# Designing an antibody against an RHS repeat protein

The target is an RHS repeat domain-containing protein from Gammaproteobacteria, and the sequence used here may be a single domain of it.

Target sequence: NSGNTIHYVLDNAGNRLKEDTLDAGGTLRRTLARTFNTLGQLTALKDAGNHATGFAYDANGNPQTVTDALQRVTSQQYDPLNRLTEQRGVQGERSYPYDALRNRTQLNDNPASG

The site spans several β-strands and their connecting loops. The binder is an antibody Fv, made of heavy and light variable domains.

Starting design: VH: QVQLQESGPGLVAPSQSLSITCTVSGFSLTDYGFNWVRQPPGKGLEWLGMIDHDGDTDYNSALKSRLSISKDNSKSQVFLKMNSLHTDDTARYYCAREDDGAMDYWGQGTTLTVSS VL: DIVLTQSPASLSASVGETVTITCRASGNIGGFLAWYQQKQGKSPQLLVYSATILADGVPSRFSGSGSGTQYSLKINSLQPEDFGSYYCQHYFSPEYTFGGGTKLEIK

A model of the two together, with the target as the first chain:
Amino acid sequence: NSGNTIHYVLDNAGNRLKEDTLDAGGTLRRTLARTFNTLGQLTALKDAGNHATGFAYDANGNPQTVTDALQRVTSQQYDPLNRLTEQRGVQGERSYPYDALRNRTQLNDNPASG
Amino acid sequence: QVQLQESGPGLVAPSQSLSITCTVSGFSLTDYGFNWVRQPPGKGLEWLGMIDHDGDTDYNSALKSRLSISKDNSKSQVFLKMNSLHTDDTARYYCAREDDGAMDYWGQGTTLTVSS
Amino acid sequence: DIVLTQSPASLSASVGETVTITCRASGNIGGFLAWYQQKQGKSPQLLVYSATILADGVPSRFSGSGSGTQYSLKINSLQPEDFGSYYCQHYFSPEYTFGGGTKLEIK
Repeated sequence: NSGNTIHYVLDNAGNRLKEDTLDAGGTLRRTLARTFNTLGQLTALKDAGNHATGFAYDANGNPQTVTDALQRVTSQQYDPLNRLTEQRGVQGERSYPYDALRNRTQLNDNPASG
Repeated sequence: QVQLQESGPGLVAPSQSLSITCTVSGFSLTDYGFNWVRQPPGKGLEWLGMIDHDGDTDYNSALKSRLSISKDNSKSQVFLKMNSLHTDDTARYYCAREDDGAMDYWGQGTTLTVSS
Repeated sequence: DIVLTQSPASLSASVGETVTITCRASGNIGGFLAWYQQKQGKSPQLLVYSATILADGVPSRFSGSGSGTQYSLKINSLQPEDFGSYYCQHYFSPEYTFGGGTKLEIK
């Protein structure tokens, strides 16, 4: 829509804490809220439906967990080269095997055991 | 100047229904969400439910069957209804304006006593 | 729903001391956490939102910190007007919850 505008709220470090999309009449059409840790990494994102997604990171900065608004957790593991090797959640797990010098060799899906 | 004020019946018998009105001024109901929170005497805060700027509601799951939140944008009023009252519903009831989940302005609250 | 556990439930401290109140969430709430102060007989007042951001007019001796499941409110150099109860509240999901509260008494 050609009349829409986007307004941002920033923290002192310049991170976008809030993003509001307004139509030409000034009506709020969409809103996003974000939180950040002291390293500037995104720790959560929330839409107007009030359903947030939370993120945690390993020491190398890779996403380690993703938590949805129902507290369902998807976890990720990485090899020393920061390549995704495993993803686990309530619905099941996926693994991404690699050899030491190559790309992913296969995709494995396993349902959650219970 | 942002203001919220609750008004309600004060004293209600068990099994009856509660209606509380929150009258607001200084802003438009279409720009903010609203929460209802109660506090029994000497106890902590308990979230009851909310109504967002679009009119969608969410409720405390333990109380959902007895609660109804609505609003009238043209009258700048937000309403809480609660059915089937018990003496345990005795509390101070607050309305609070929400800005993205945090409750930045609160009314003074109105006391409900449920007693036979 | 997400349970918030505050500790301590109560504490006494002298004017000029620094105190820390904690709030533990049962799951990741992504920093969508607010702190409120409630003085005796008064309505709650917002102190901190988004875990770390002070609400307008709140003295800089207050600070919030934390991430994931662990959050804290710190009050440096306590003043007599800081006496009261403190509550955390998450807004990560549609069903908000409050912590059980912490009563701060000034010696």

Numbering runs sequentially along each chain, without a standard antibody scheme. Binder residues are marked heavy or light, and all others belong to the target. Every structure and outcome here is a computational prediction, untested by experiment.

At the start, light F32 lies on the strands around target A33 and A44, while light F92 covers target A52 through G54 and T67 through A69. Heavy D99 forms a salt bridge with target K18. Each design is built on the best so far, the working design, and compared with it.

## Heavy CDR3 and the light-chain loops

The first design combines heavy D100V with light S93G. The aspartate only grazes target K18, A33 and K46, and the serine rests on A69. The pair is predicted to bind better and becomes the working design. Heavy V100 packs against target T31, A33 and K46, while light G93 makes little contact and neighbouring light P94 gains a backbone hydrogen bond to target N50. Valine plausibly suits this patch of methyl groups and lysine methylenes, though either substitution could be responsible.

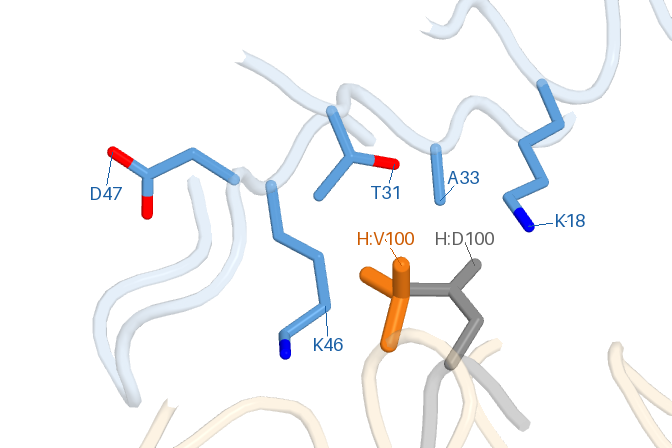
Heavy D100V near target K18, T31, A33 and K46, with the old side chain gray, the new one orange and target residues blue. In every panel, a dashed line is a polar contact in that particular model; a bond that most other predictions lack is treated as absent in the text.

Next come heavy H53S and light G30F/F32A. Heavy H53 lies against target L28, light G30 hydrogen-bonds through backbone to T35, and light F32 covers A33 through T35, A44 through K46, and A52. This design is a poorer predicted binder. Light F30 reaches target G54, F55 and T67, but heavy S53 makes only glancing contact and light A32 has no steady partner. Losing the broad aromatic contact at light 32 is a likely cost.

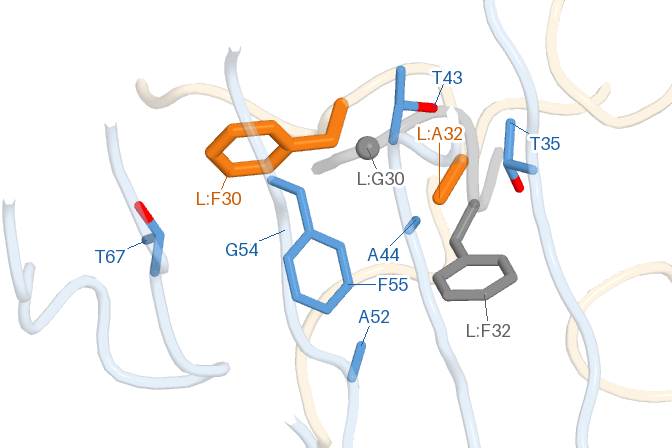
Light G30F/F32A with target T35, A44, A52, G54, F55 and T67.

Light G30F returns, now with heavy M50N/G101S. The light glycine has its backbone bond to target T35, the methionine touches target N50, and the heavy glycine brushes K46. Predicted binding is better, and all three substitutions carry forward. Light F30 keeps the bond and adds packing on target A44, G54 and T67, whose small side chains leave room for a ring. Heavy N50 hydrogen-bonds to target N50, heavy S101 skims A33, and heavy E98 gains a salt bridge with K46. Both added packing and polar pairing may contribute.

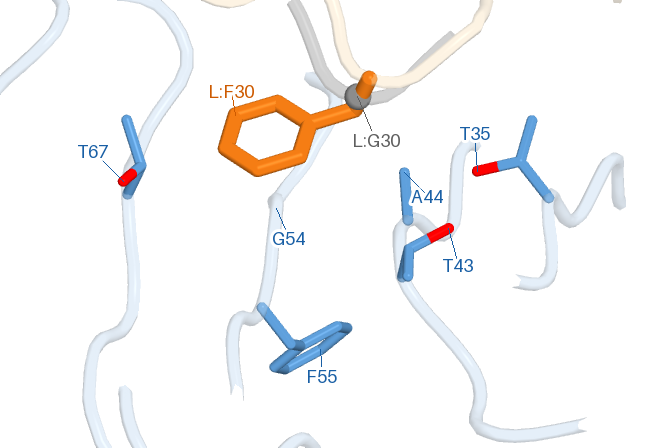
Light G30F with target T35, A44, G54 and T67.

## Light CDR3 and heavy CDR2

Light E95P replaces a glutamate that has no steady target contact. The design is predicted to bind worse. The proline finds no partner either, but light F32 loses target L45 and A52, and heavy D58 loses target N50. Proline restricts the backbone, so it may disturb how the loop sits among its neighbours.

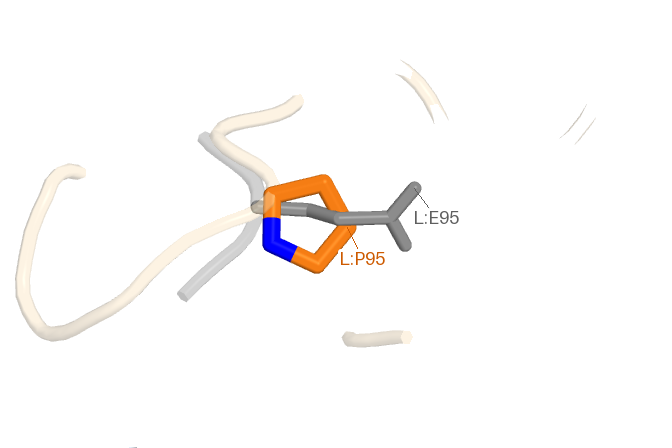
Light E95P, with no target residue close enough to be drawn.

Light P94N changes a proline that packs on target A69 and L70 and makes a backbone hydrogen bond to N50. The result is a poorer predicted binder. Asparagine barely reaches A69 and L70, and both light 94 and heavy N50 lose their bonds to target N50. Proline probably offers a useful combination of nonpolar surface and fixed loop shape.

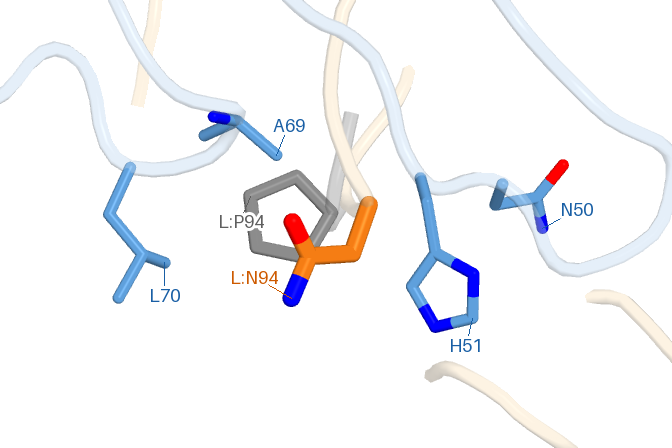
Light P94N beside target N50, H51, A69 and L70.

Heavy H53S is now tried alone, at a point where the histidine only brushes target A48. The prediction is for worse binding. Serine brushes A48 too, so local contacts explain little. However, heavy N50, heavy D58 and light P94 all lose interactions with target N50, suggesting an indirect effect on the fit around that loop.

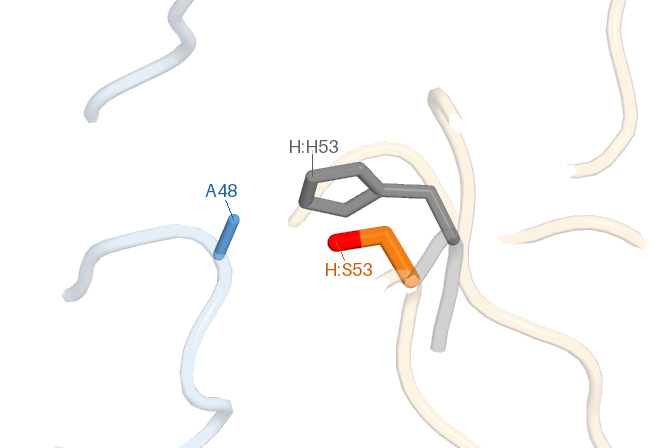
Heavy H53S near target A48.

## The CDR1 loops and nearby contacts

Heavy S101Y is paired with light F30N. The serine skims target A33, while the phenylalanine covers A44, G54 and T67. This combination is predicted to bind far worse. Heavy Y101 packs on target K18 and A33, and light N30 keeps the T35 bond and G54 contact but gives up A44 and T67. The missing ring may be costly, or tyrosine may be too bulky for heavy CDR3; this design cannot separate the two.

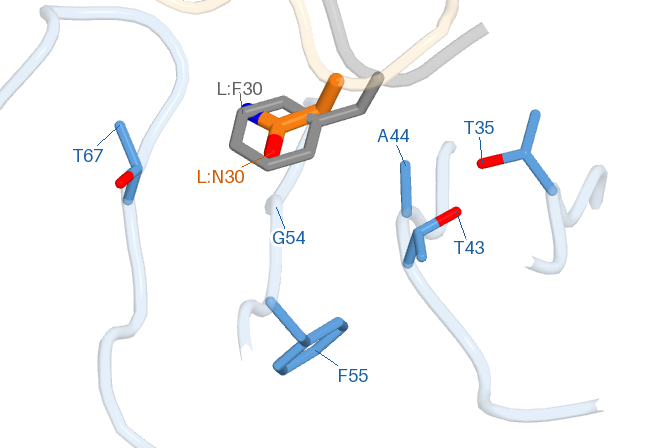
Light F30N with target T35, A44, G54 and T67.

Heavy D31F replaces an aspartate that just reaches target L28. It gives a poorer predicted binder. The ring packs on target T27 and L28, while light Y91 loses its packing on K46. Extra nonpolar contact at this edge is apparently not enough to improve the whole interface.

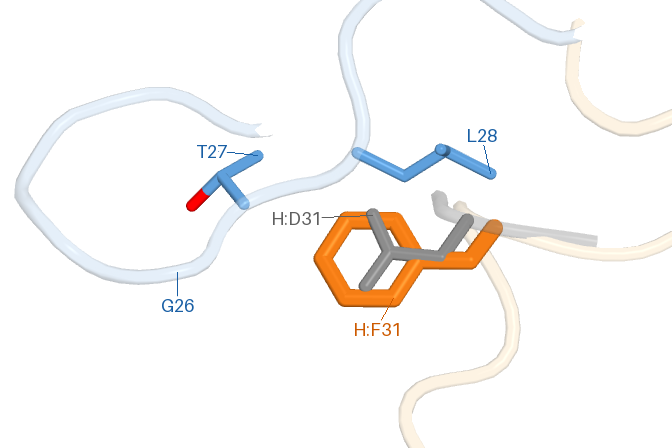
Heavy D31F beside target G26, T27 and L28.

In heavy H53S/D54G, the histidine being replaced grazes target A48 and the aspartate has no steady contact. The design is predicted to bind worse. Serine still grazes A48, and glycine gains nothing. As with heavy H53S alone, heavy D58 and light P94 lose interactions with target N50, so the added glycine does not appear to compensate.

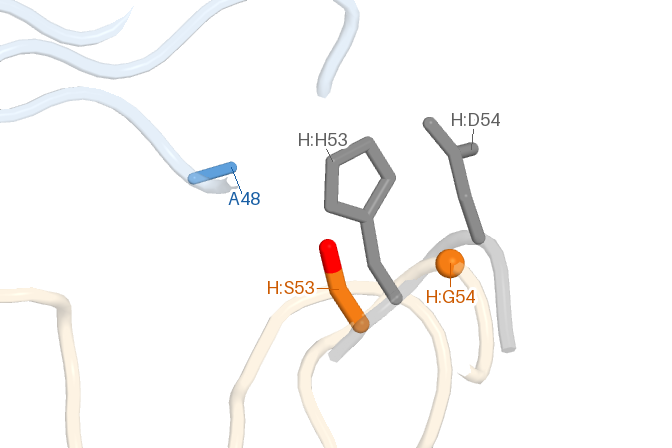
Heavy H53S/D54G near target A48.

Light T52S/Y91Q/P94N changes a threonine with no steady contact, a tyrosine lying on target K46, and the proline that meets N50, A69 and L70. Predicted binding is worse. Light S52 remains out of contact, light Q91 makes a backbone hydrogen bond to target K46, and light N94 bonds to H51 and packs on H51 and L70. Light F92 loses target A69. The new polar contacts seem not to repay the lost packing, consistent with light P94N alone.

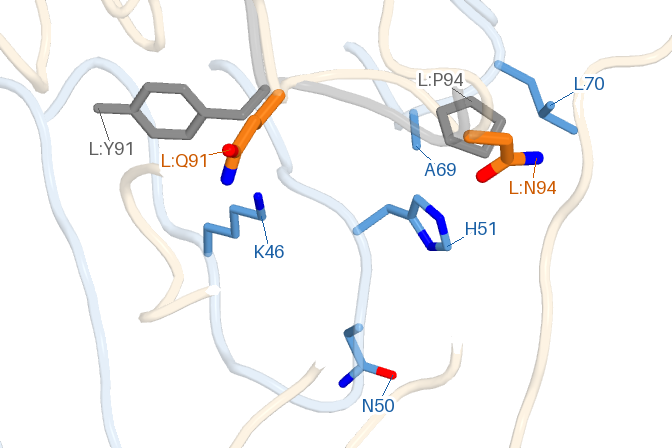
Light Y91Q/P94N with target K46, N50, H51, A69 and L70.

Light G31L adds a side chain where glycine lightly touches target T35. Predicted binding is about the same, and the working design keeps glycine. Leucine packs on T35 with no other contacts changing, which suggests room for a side chain but little reward for filling it.

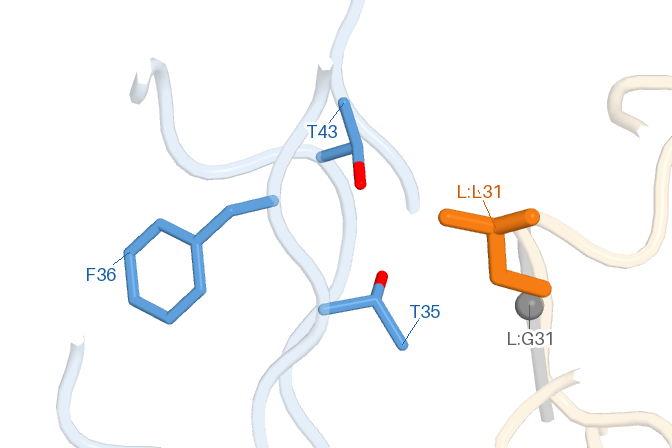
Light G31L near target T35, F36 and T43.

Heavy D31E lengthens the acid that grazes target L28 by one methylene. This design is a poorer predicted binder. Glutamate only skims target G26 and L28, and heavy V100 gains contact with A48. These small changes do not explain the decline, though the longer acid finds no charged partner.

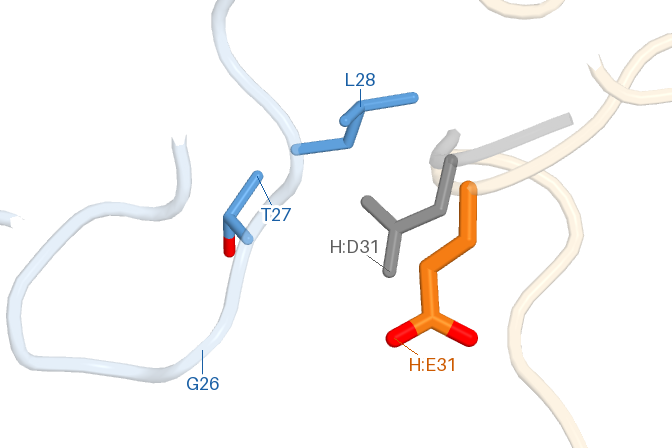
Heavy D31E beside target G26, T27 and L28.

## The light-chain aromatics and heavy CDR1

Heavy S101E and light F92K introduce two charges. The serine barely meets target A33, whereas the phenylalanine packs on A52, T53, G54, D68 and A69 and shares a backbone hydrogen bond with A52. The design is predicted to bind far worse. No reliable bound arrangement emerges, so new contacts cannot be assigned. Putting lysine in place of a broadly packed ring is a plausible cause, but the glutamate may also contribute.

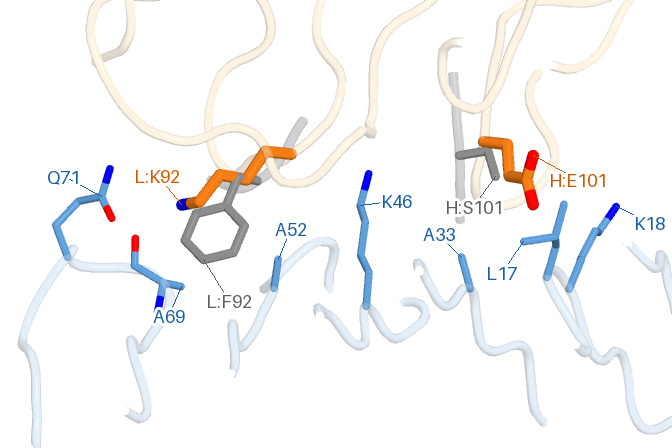
Light F92K and heavy S101E with target K18, A33, K46, A52 and A69.

Light F32W enlarges the ring that covers target A33, T35, A44 through K46, and A52. It is predicted to bind worse. Tryptophan keeps most of these contacts, gaining R34 and losing A52. The patch seems to match the shape of phenylalanine more closely than that of the larger indole.

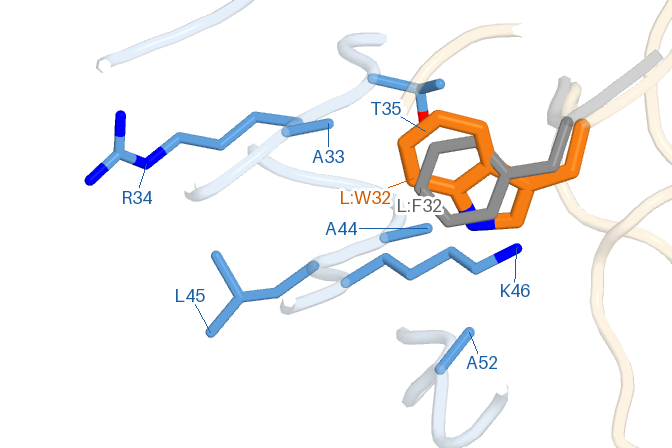
Light F32W over target A33 through T35, A44 through K46, and A52.

Heavy D31R reverses the charge of the aspartate that brushes target L28. This is a better predicted binder and becomes the working design. Arginine forms a salt bridge with target D20 and packs on L22. Neighbouring heavy T30 gains hydrogen bonds to target T27 and the L28 backbone, although heavy E98 loses its bridge to K46. Length and positive charge together probably explain the gain, since neither acid nor phenylalanine could pair with D20 this way.

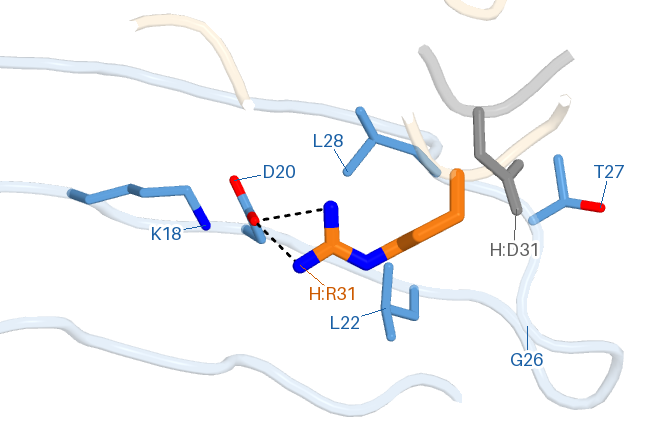
Heavy D31R with target D20, L22, T27 and L28.

Heavy R31Y is combined with light F32G/S50N. The arginine engages target D20 and L22, the phenylalanine spans its patch from A33 to A52, and the serine has no steady contact. The design is predicted to bind worse. Heavy Y31 hydrogen-bonds to target D20 and packs on D20, L22 and L28, and light N50 bonds to T35 and the R34 backbone. However, light G32 only grazes target T35, and heavy T30 loses its contacts. The new bonds probably cannot replace both a salt bridge and a well-seated ring.

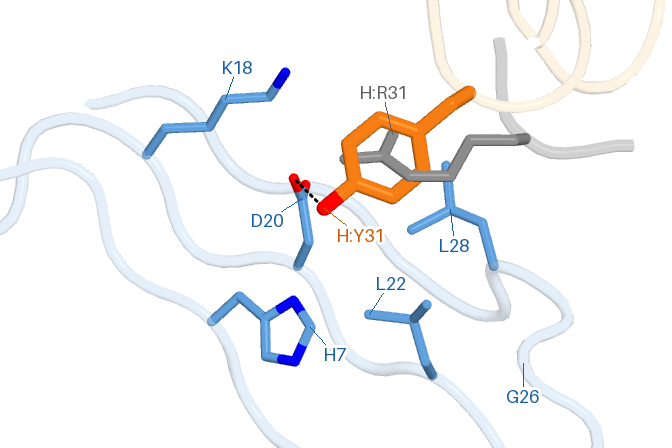
Heavy R31Y with target D20, L22 and L28.

Light F32W/P94T alters the same ring along with the proline, which now packs on target H51, A69 and L70 and bonds to N50. Predicted binding is far worse. Tryptophan again misses target A52, and threonine keeps the backbone bond but packs only on L70. Light F92 loses its bond to target A52, and heavy R31 loses its salt bridge. Tryptophan was unfavorable alone, and the threonine may add to a shift felt across both chains.

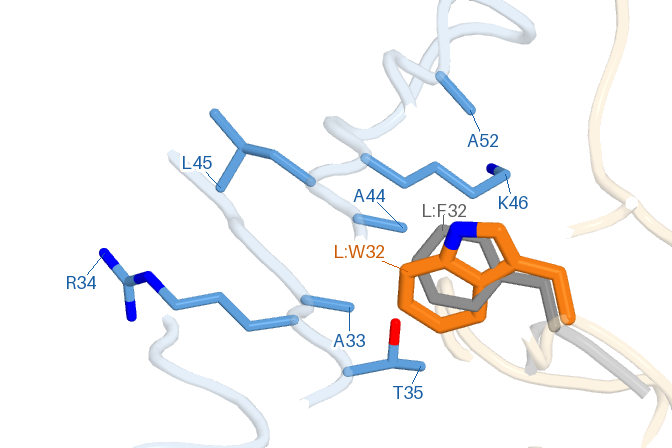
Light F32W over target A33 through T35, A44 through K46, and A52.

Light G31P replaces the glycine that skims target T35. The result is a poorer predicted binder. Proline packs on T35, but light F32 loses target R34, light P94 loses H51, and heavy T30 loses its bond to T27. Because leucine was tolerated here, proline's backbone restriction is a likelier cause than its size.

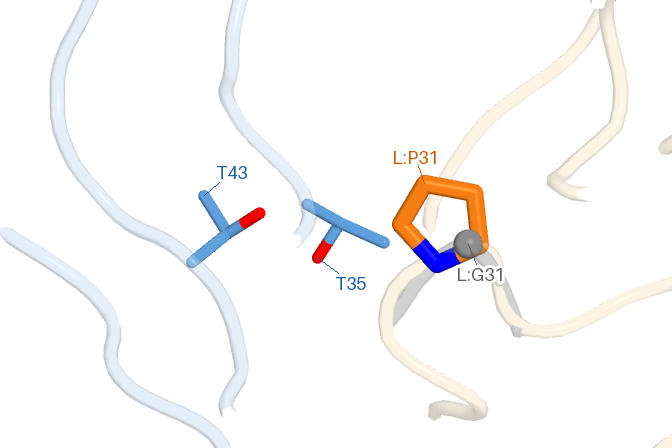
Light G31P near target T35 and T43.

## The whole interface

The best design overall carries heavy D31R/M50N/D100V/G101S and light G30F/S93G. It is predicted to bind far better than the starting design, and its modelled interface is confident.

Final design: VH: QVQLQESGPGLVAPSQSLSITCTVSGFSLTRYGFNWVRQPPGKGLEWLGNIDHDGDTDYNSALKSRLSISKDNSKSQVFLKMNSLHTDDTARYYCAREDVSAMDYWGQGTTLTVSS VL: DIVLTQSPASLSASVGETVTITCRASGNIFGFLAWYQQKQGKSPQLLVYSATILADGVPSRFSGSGSGTQYSLKINSLQPEDFGSYYCQHYFGPEYTFGGGTKLEIK

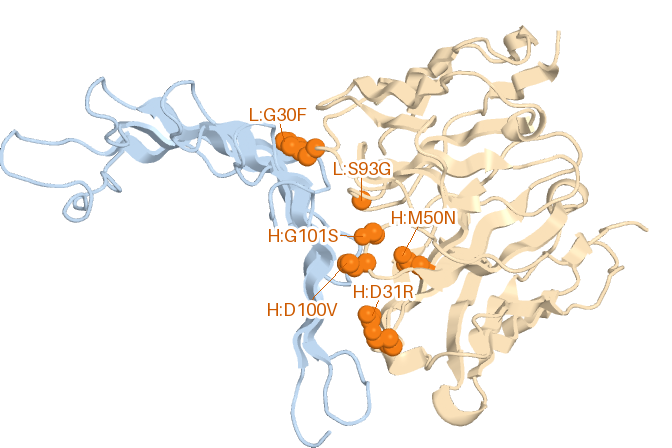
The final complex, with the target pale blue, the binder pale orange and side chains that differ from the start shown as orange spheres.

The predictions favor phenylalanines at light 30, 32 and 92, spread over the small target residues around A33, A44, A52 and G54. Light 32 has the clearest evidence, since even tryptophan does worse; light 30 and 92 were only changed alongside other positions. Valine at heavy 100 appears to suit the patch at target T31, A33 and K46.

Around this packing, the predictions favor matched polar partners. Arginine at heavy 31 pairs with target D20, and heavy D99, never varied, pairs with K18. Target N50 takes hydrogen bonds from heavy N50, light Y96 and the backbone of light P94. That proline is worth keeping, as is heavy H53, which meets target L28 in the final model.

The predictions argue against shrinking the light-chain rings, placing an acid or an aromatic at heavy 31, and adding proline at light 31 or 95. Small residues at heavy 101 look safer, though larger ones were only tried in combination. Throughout, a new contact is most promising when its chemistry matches the target and the central packing stays in place.